A binder to this site on the NlpC/P60 family protein from Selenomonadales faced a mixed chemical problem. Loops and a short helical stretch set charged side chains among small nonpolar patches, while a neighboring strand offered backbone groups for hydrogen bonding. The starting binder was a 121-residue nanobody. All structures and outcomes here were computed, with no experimental measurement.

Target sequence: MPAISDLVGKPFLDDAMGPDSYCCWGLAVEVFRRFGVCLPDYRAACASVASGIAEKGGEWVRCGGEMPVPALMLFTTAGICDHVGVYLGSEKFIHAHEMGGVTVVPTNHIFWKKRIEGYYRPGWLP

Starting nanobody: QVQLQESGGGLVQPGGSLRLSCAASGRLSNIASMSWFRQAPGKEREFVATANVLDDRTFYADSVQGRFTVSRDNAKNTVYLQMNSLKPEDTAVYYCAIIKLDEDLVSEHYWGQGTQVTVSS

Predicted structure:
């Protein structure tokens, strides 16, 4: 697994793509890049990216079995898919969120576990 | 566990300066960042500045860029916020925050109790 600890503690800002701050999508792009995967620049708010992937899938494939590392995680608030994070394996994910910035969180976290909509992999890769 | 103690707040005139300090104690291994947040009455807590320990980078909210400077004393586990050219809009309770990583690289958050800064003529 590539190094990601230097991302932890960076602040959240809307539309930020790094290196000093991140939105949820910007962080996902950077984490995937560290794994050698280039993600599209959707140039959209995190909520719009999340809902677009959940509704239409596009080039993303919803994981039904073994979870790849990395995998994109989608999250809901009150039934609306509005947030993304990145599965790192070992029951952990990394994300950028308004209140905490960039953090690594267990997948069984009491607040976040109920909001996981699903796990996705890039469909343009094998 | 980590304890954070802010100090250095007070009353200052517009255009003045203050220096806030935050001393950390307790189990301080694997600190990822030391940060400042603020909360004005009736408003949500907002980000002010951060010092990232692992890459030595600093970052500032747009509203304070060029006026505030965050720095660390690595020997004392203390983060500072030098606040210059203060404006009434800077009036808030200022909170120190630390993010550290546990042995599984999971993030842990710690907050201080806050120190009041009031900018008024």
């Amino acid at each position: 697994m590539p190094a990601i600890s230097d991302l932890v503690g960076k602040p959240f800002l809307d539309d930020a793509m790094g290196p000093d701050s991140y939105c949820c999508w910007g962080l996902a792009v950077e984490v995937f890049r560290r794994f050698g995967v280039c993600l599209p620049d959707y140039r959209a708010a995190c909520a719009s990216v999340a809902s677009g992937i959940a509704e239409k899938g596009g080039e993303w494939v919803r994981c039904g079995g073994e979870m790849p590392v990395p995998a994109l995680m989608l999250f809901t608030t009150a039934g609306i898919c509005d947030h993304v994070g990145v599965y790192l394996g070992s029951e952990k994910f990394i994300h950028a969120h308004e209140m905490g910035g960039v953090t690594v969180v267990p997948t069984n976290h009491i607040f976040w576990k109920k909001r996981i909509e699903g796990y996705y992999r890039p469909g343009w890769l094998p | 566990q980590v304890q954070l103690q802010e100090s250095g707040g007070g009353l200052v005139q517009p255009g003045g300066s203050l220096r806030l300090s935050c001393a950390a104690s307790g189990r301080l291994s694997n600190i990822a960042s030391m940060s400042w947040f603020r909360q004005a009455p009736g408003k949500e807590r907002e980000f002010v500045a951060t010092a990232n320990v692992l890459d030595d980078r600093t970052f500032y909210a747009d509203s304070v860029q060029g006026r505030f400077t965050v720095s660390r004393d690595n020997a004392k586990n203390t983060v500072y916020l030098q606040m210059n050219s203060l404006k009434p809009e800077d009036t808030a309770v200022y909170y120190c925050a630390i993010i550290k990583l546990d042995e599984d690289l999971v993030s842990e958050h710690y907050w201080g109790q806050g120190t009041q800064v009031t900018v008024s003529s």

Residues are numbered sequentially along each chain, without an antibody numbering scheme. Every change was made in the binder, starting from the best design so far, called the working design.

## Round 1: I99T and L101Y

The I99T/L101Y form was predicted to grip the target far less tightly and was dropped. In CDR3, I99 had grazed target V8, G9, G100 and T103, while L101 lay against target V8. The variant had no reliable placement, so its contacts were unknown. Adding hydroxyl groups to this aliphatic pair may have spoiled its fit.

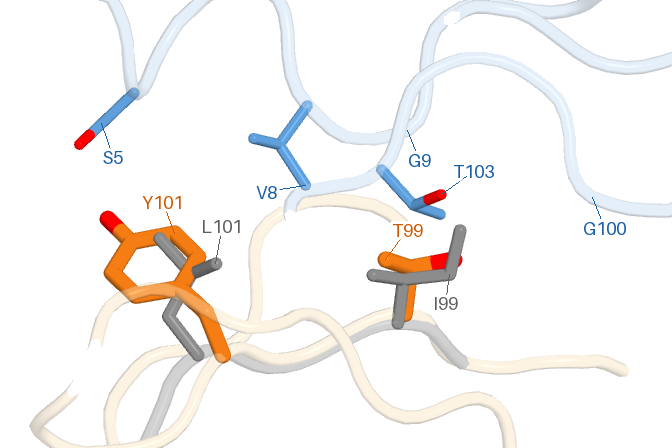
I99T and L101Y overlaid on the earlier pose near target V8 and G9, with old side chains gray, new ones orange and target residues blue. Each close-up shows one of several predicted models, with close polar atoms joined by dashes; a bond that most other predictions lack is treated as absent in the text.

## Round 2: L101S and D104Q

The L101S/D104Q variant seemed, by prediction, to bind much more weakly, and the working design stood. No dependable complex emerged. Serine offered little to replace leucine's contact with target V8. Binder D104 had hydrogen-bonded to target K92 through backbone, which glutamine could in principle preserve, though it removed a negative charge near that lysine.

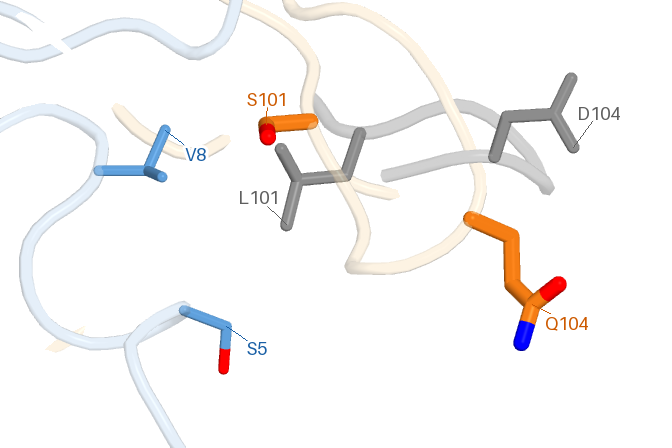
L101S and D104Q, shown with target S5 and V8.

## Round 3: N52Y and L101Y

After N52Y and L101Y, modelled binding moved sharply downward, and both were discarded. N52 in CDR2 had rested against target K10, and L101 against target V8. The new arrangement was uncertain, but two aromatic rings may have been too bulky. All three losses so far had replaced L101, though never alone.

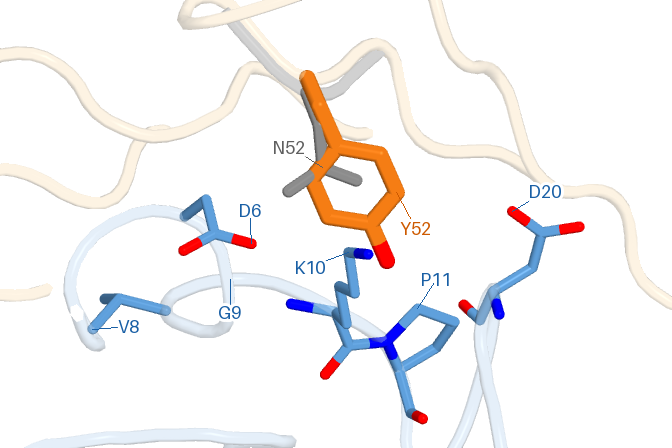
N52Y overlaid on the earlier pose near target K10 and P11.

## Round 4: N52I and F59T

The predicted effect of N52I and F59T on affinity was beneficial, and this variant became the working design. I52 kept the contact with target K10, plausibly suiting lysine's hydrocarbon stem. Also in CDR2, F59 had touched target P11, L13, D20 and S21, whereas the smaller T59 reached only P11.

The surrounding interface shifted too. Binder S33 gained a hydrogen bond to the backbone of target G9, I99 settled against that glycine, and framework R45 met target M99. Binder L54 left target S5, and binder D55 lost its salt bridge to target K10. The benefit may have come from this overall reseating.

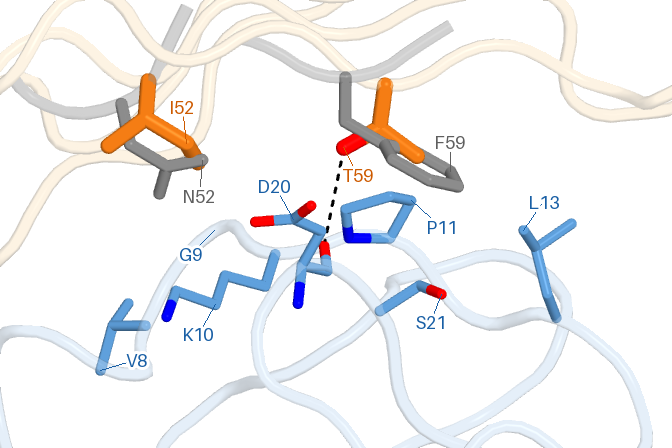
N52I and F59T, with target K10, P11, L13, D20 and S21.

## Round 5: S33N and I99A

Modeling suggested that, upon S33N and I99A, the binder lost much of its affinity, so neither was kept. S33 in CDR1 had hydrogen-bonded to target G9, and I99 had lain against target G9 and T103. The variant could not be placed with confidence. Asparagine could still donate a hydrogen bond, but alanine may have left a cavity.

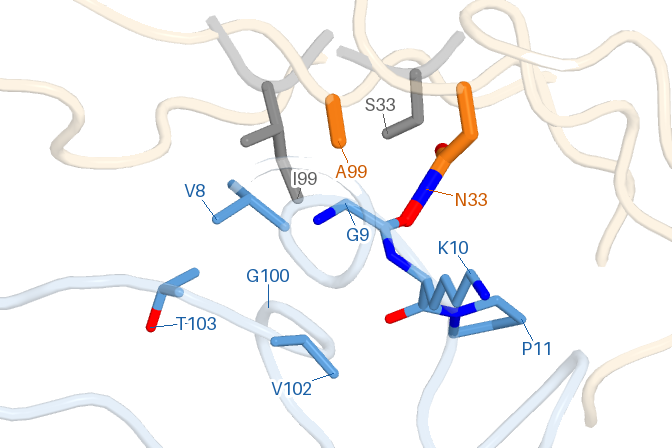
S33N and I99A near target V8, G9 and T103.

## Round 6: A32M, S33N and R57S

The A32M/S33N/R57S form was predicted to grip the target more tightly, and all three changes were carried forward. M32 retained the CDR1 contact with target V8, offering a longer nonpolar side chain. N33 preserved the hydrogen bond to target G9, making I99A the likelier culprit in round 5. In CDR2, S57 gave up arginine's salt bridge to target D20, which was apparently dispensable. No single change could be credited.

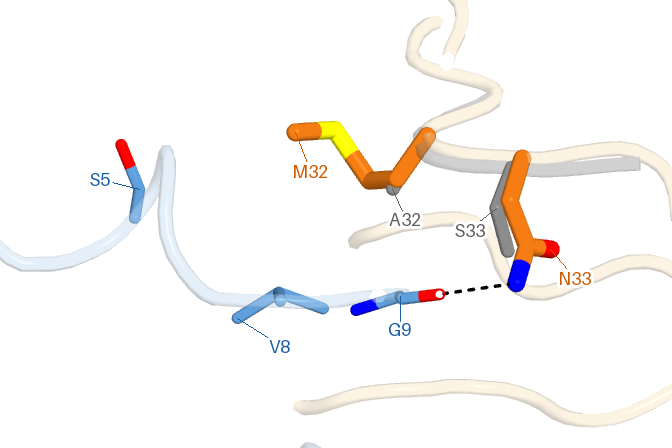
A32M and S33N beside target S5, V8 and G9.

## Round 7: T50S, L105Y and V106M

The T50S/L105Y/V106M variant appeared in the model to bind far more weakly and was set aside. Binder T50 had contacted target P11. In CDR3, L105 had brushed target K92 and V104, and V106 had sat against target K92 and P106. With no trustworthy structure, a lost methyl group at one patch and crowding at the other were both possible causes.

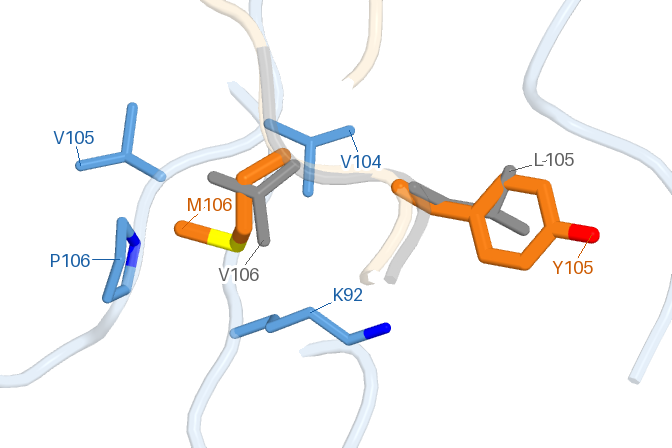
L105Y and V106M overlaid on the earlier pose near target K92, V104 and P106.

## Round 8: N33A and I99L

With N33A and I99L, predicted binding fell steeply, leaving the working design unchanged. Both original residues had contacted target G9, and the variant found no convincing position. Alanine could not supply a side-chain hydrogen bond, while leucine kept isoleucine's size but moved its branch point. Either might have disturbed the close approach that glycine allows.

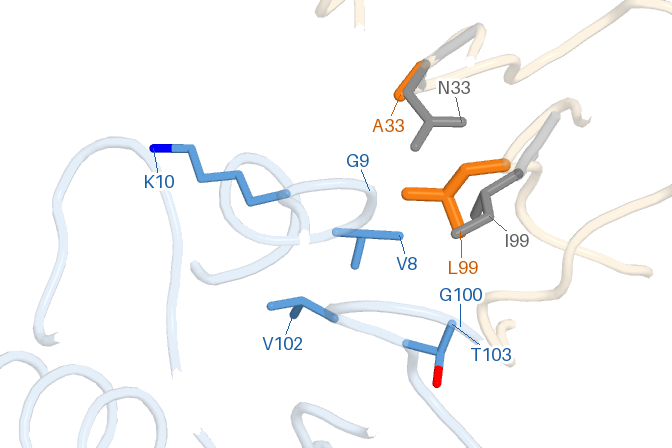
N33A and I99L overlaid on the earlier pose around target G9.

## Round 9: I99A and S107A

The computed effect of I99A and S107A was strongly detrimental, and both were rejected. Binder I99 had touched target G9. S107 in CDR3 had lain along target T103 and V104, hydrogen-bonding to the V104 backbone through both its own backbone and its side chain. The new geometry was unresolved, but the alanines removed nonpolar bulk and a bonding hydroxyl.

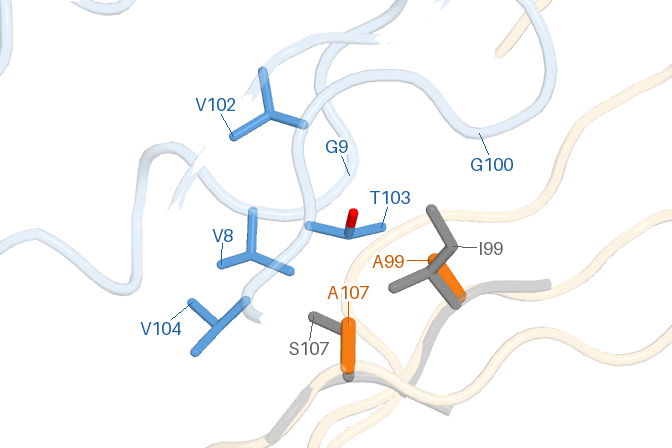
I99A and S107A overlaid on the earlier pose near target G9, T103 and V104.

## Round 10: N33D, L101W and S107G

Upon N33D, L101W and S107G, the modelled binder lost affinity heavily and was not retained. It had no credible placement. Aspartate lacked asparagine's donor group for target G9, tryptophan was much larger than the leucine at target V8, and glycine had no hydroxyl for target V104. Any of these could have contributed.

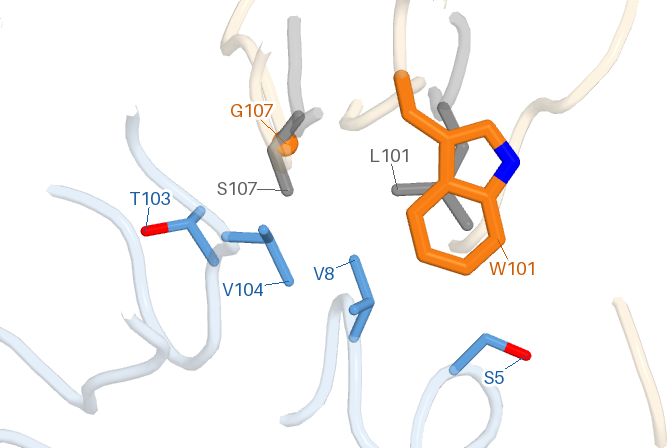
L101W and S107G overlaid on the earlier pose near target V8, T103 and V104.

## Round 11: T50V and L54F

The T50V/L54F form was expected to grip the target less tightly, so the working design stayed. V50, similar in shape to threonine, still contacted target P11. F54 lost the contact that leucine had made with target D6. The ring may have fitted poorly, although the missing hydroxyl at binder position 50 could also have mattered.

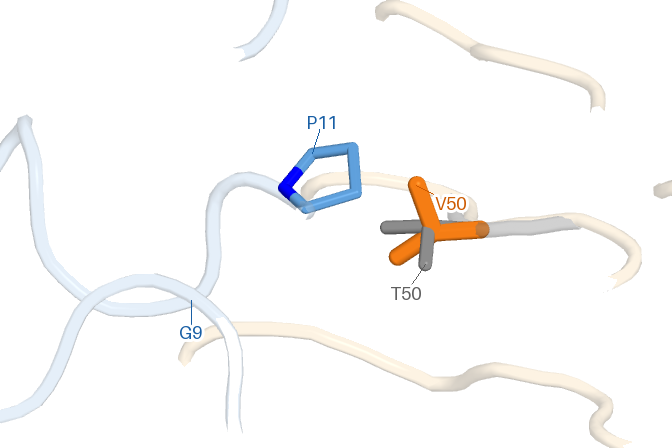
T50V beside target G9 and P11.

## Round 12: T58L and H109I

The T58L/H109I variant seemed, in the prediction, to bind more strongly and became the working design. Position 58 in CDR2 made no lasting target contact before or after. In CDR3, H109 had touched target G100, whereas I109 lay against target T103. Isoleucine plausibly suited that threonine's methyl group, though an indirect contribution from L58 remained possible.

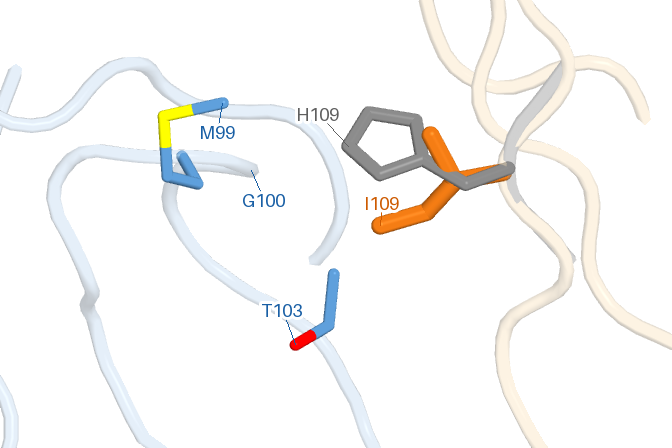
H109I with target M99, G100 and T103.

## Round 13: D104E and V106I

After D104E and V106I, modelled binding moved neither up nor down appreciably, and the pair was not adopted. E104 kept the backbone hydrogen bond to target K92, and I106 still met target K92 and P106. Each added one carbon while preserving its chemical character, which this patch appeared to tolerate.

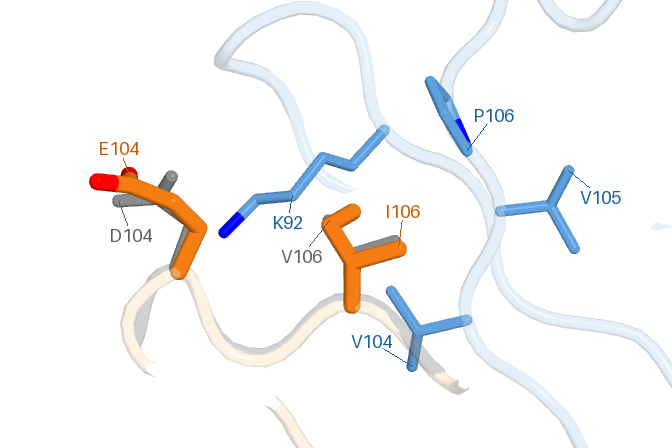
D104E and V106I near target K92 and P106.

## Round 14: I99N, L105G and S107N

The predicted effect of I99N, L105G and S107N was severely detrimental, and none was kept. Binder I99 and L105 had made only light contacts, around target G9 and K92 respectively, while S107 had bonded to target V104. The variant's position was indeterminate. Losing two hydrophobic side chains may have loosened CDR3, and asparagine may have been too large to replace serine.

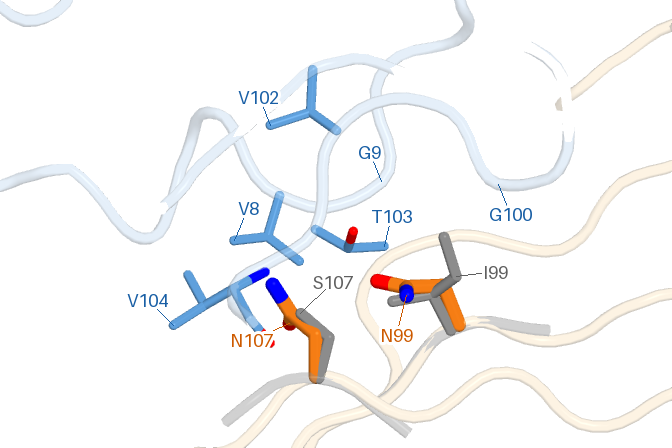
I99N and S107N overlaid on the earlier pose near target G9, T103 and V104.

## Round 15: S29I and K100M

Modeling suggested that, upon S29I and K100M, the binder retained about the same affinity, and the working design stood. Neither position, in CDR1 and CDR3 respectively, touched the target consistently before or after. Elsewhere, binder L101 gained a contact with target S5 and binder L54 lost its contact with target D6, with no evident net effect.

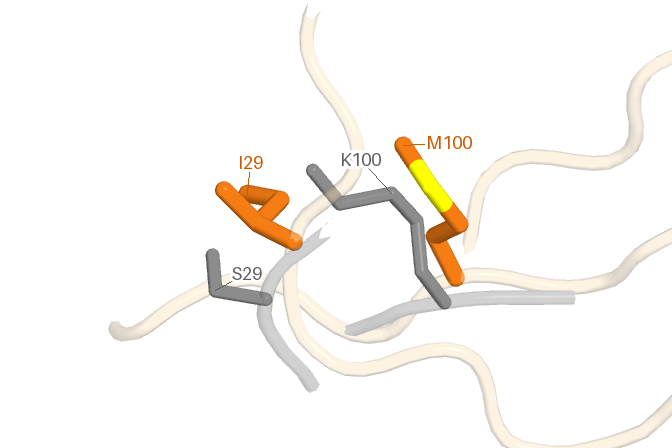
S29I and K100M, with no target residue close enough to be drawn.

## Round 16: T59F, V106I and S107G

The T59F/V106I/S107G form was predicted to grip the target far less tightly and was discarded. No reliable complex was obtained. I106, at target K92 and P106, had been tolerated in round 13. Suspicion therefore fell on removing the hydroxyl that bonded to target V104, or on restoring phenylalanine beside target P11 in the reseated interface.

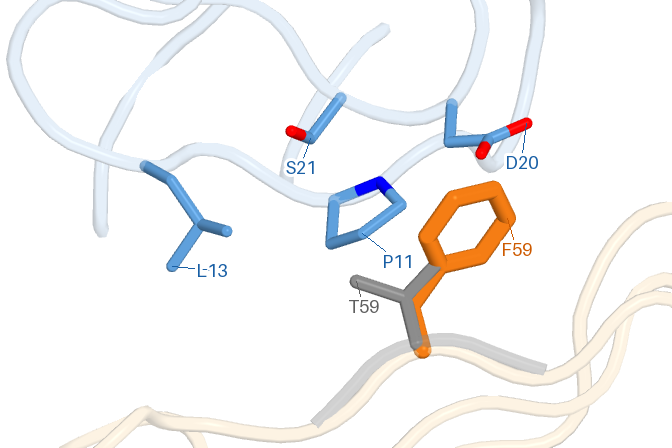
T59F overlaid on the earlier pose near target P11, L13, D20 and S21.

## What the target asked of a binder

The best design came from round 12 and carried A32M, S33N, N52I, R57S, T58L, F59T and H109I. Its predicted binding was far better than the starting nanobody's, and its interface was modelled with confidence.

Final nanobody: QVQLQESGGGLVQPGGSLRLSCAASGRLSNIMNMSWFRQAPGKEREFVATAIVLDDSLTYADSVQGRFTVSRDNAKNTVYLQMNSLKPEDTAVYYCAIIKLDEDLVSEIYWGQGTQVTVSS

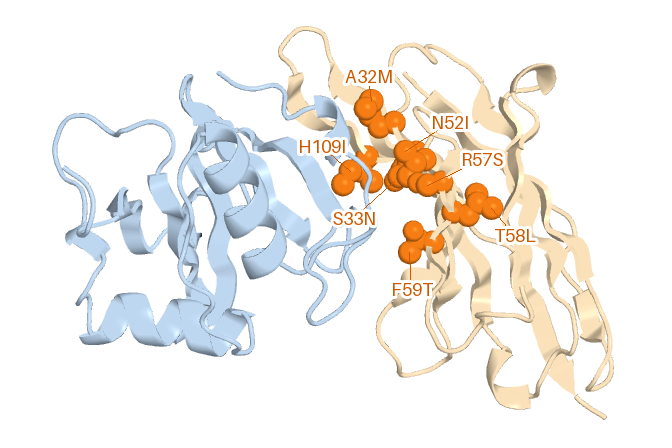
The final complex, with the target pale blue, the binder pale orange and side chains differing from the start as orange spheres.

The predictions favored nonpolar contacts arranged around hydrogen bonds to the target's backbone. On the loop side, binder M32 and L101 covered target V8, and I52 met target K10. Binder F47, T50 and T59 surrounded target P11, with L54 at target D6 and R45 at target M99. Binder position 33 suited a small hydrogen-bond donor, serine or asparagine, for target G9.

Along the strand, the predictions favored serine at binder position 107 for target V104, and isoleucine at 109 for target T103. Binder position 106 accepted valine or isoleucine against target K92 and P106, and position 104 accepted either acidic residue.

The changes to avoid were replacements of binder I99, L101 or S107, since every variant containing one suffered a large predicted loss. Those changes always came with others, so individual blame remained an inference. New aromatic rings likewise appeared only in variants predicted to bind more weakly, whereas the salt bridges to target K10 and D20 could be given up while modelled binding improved.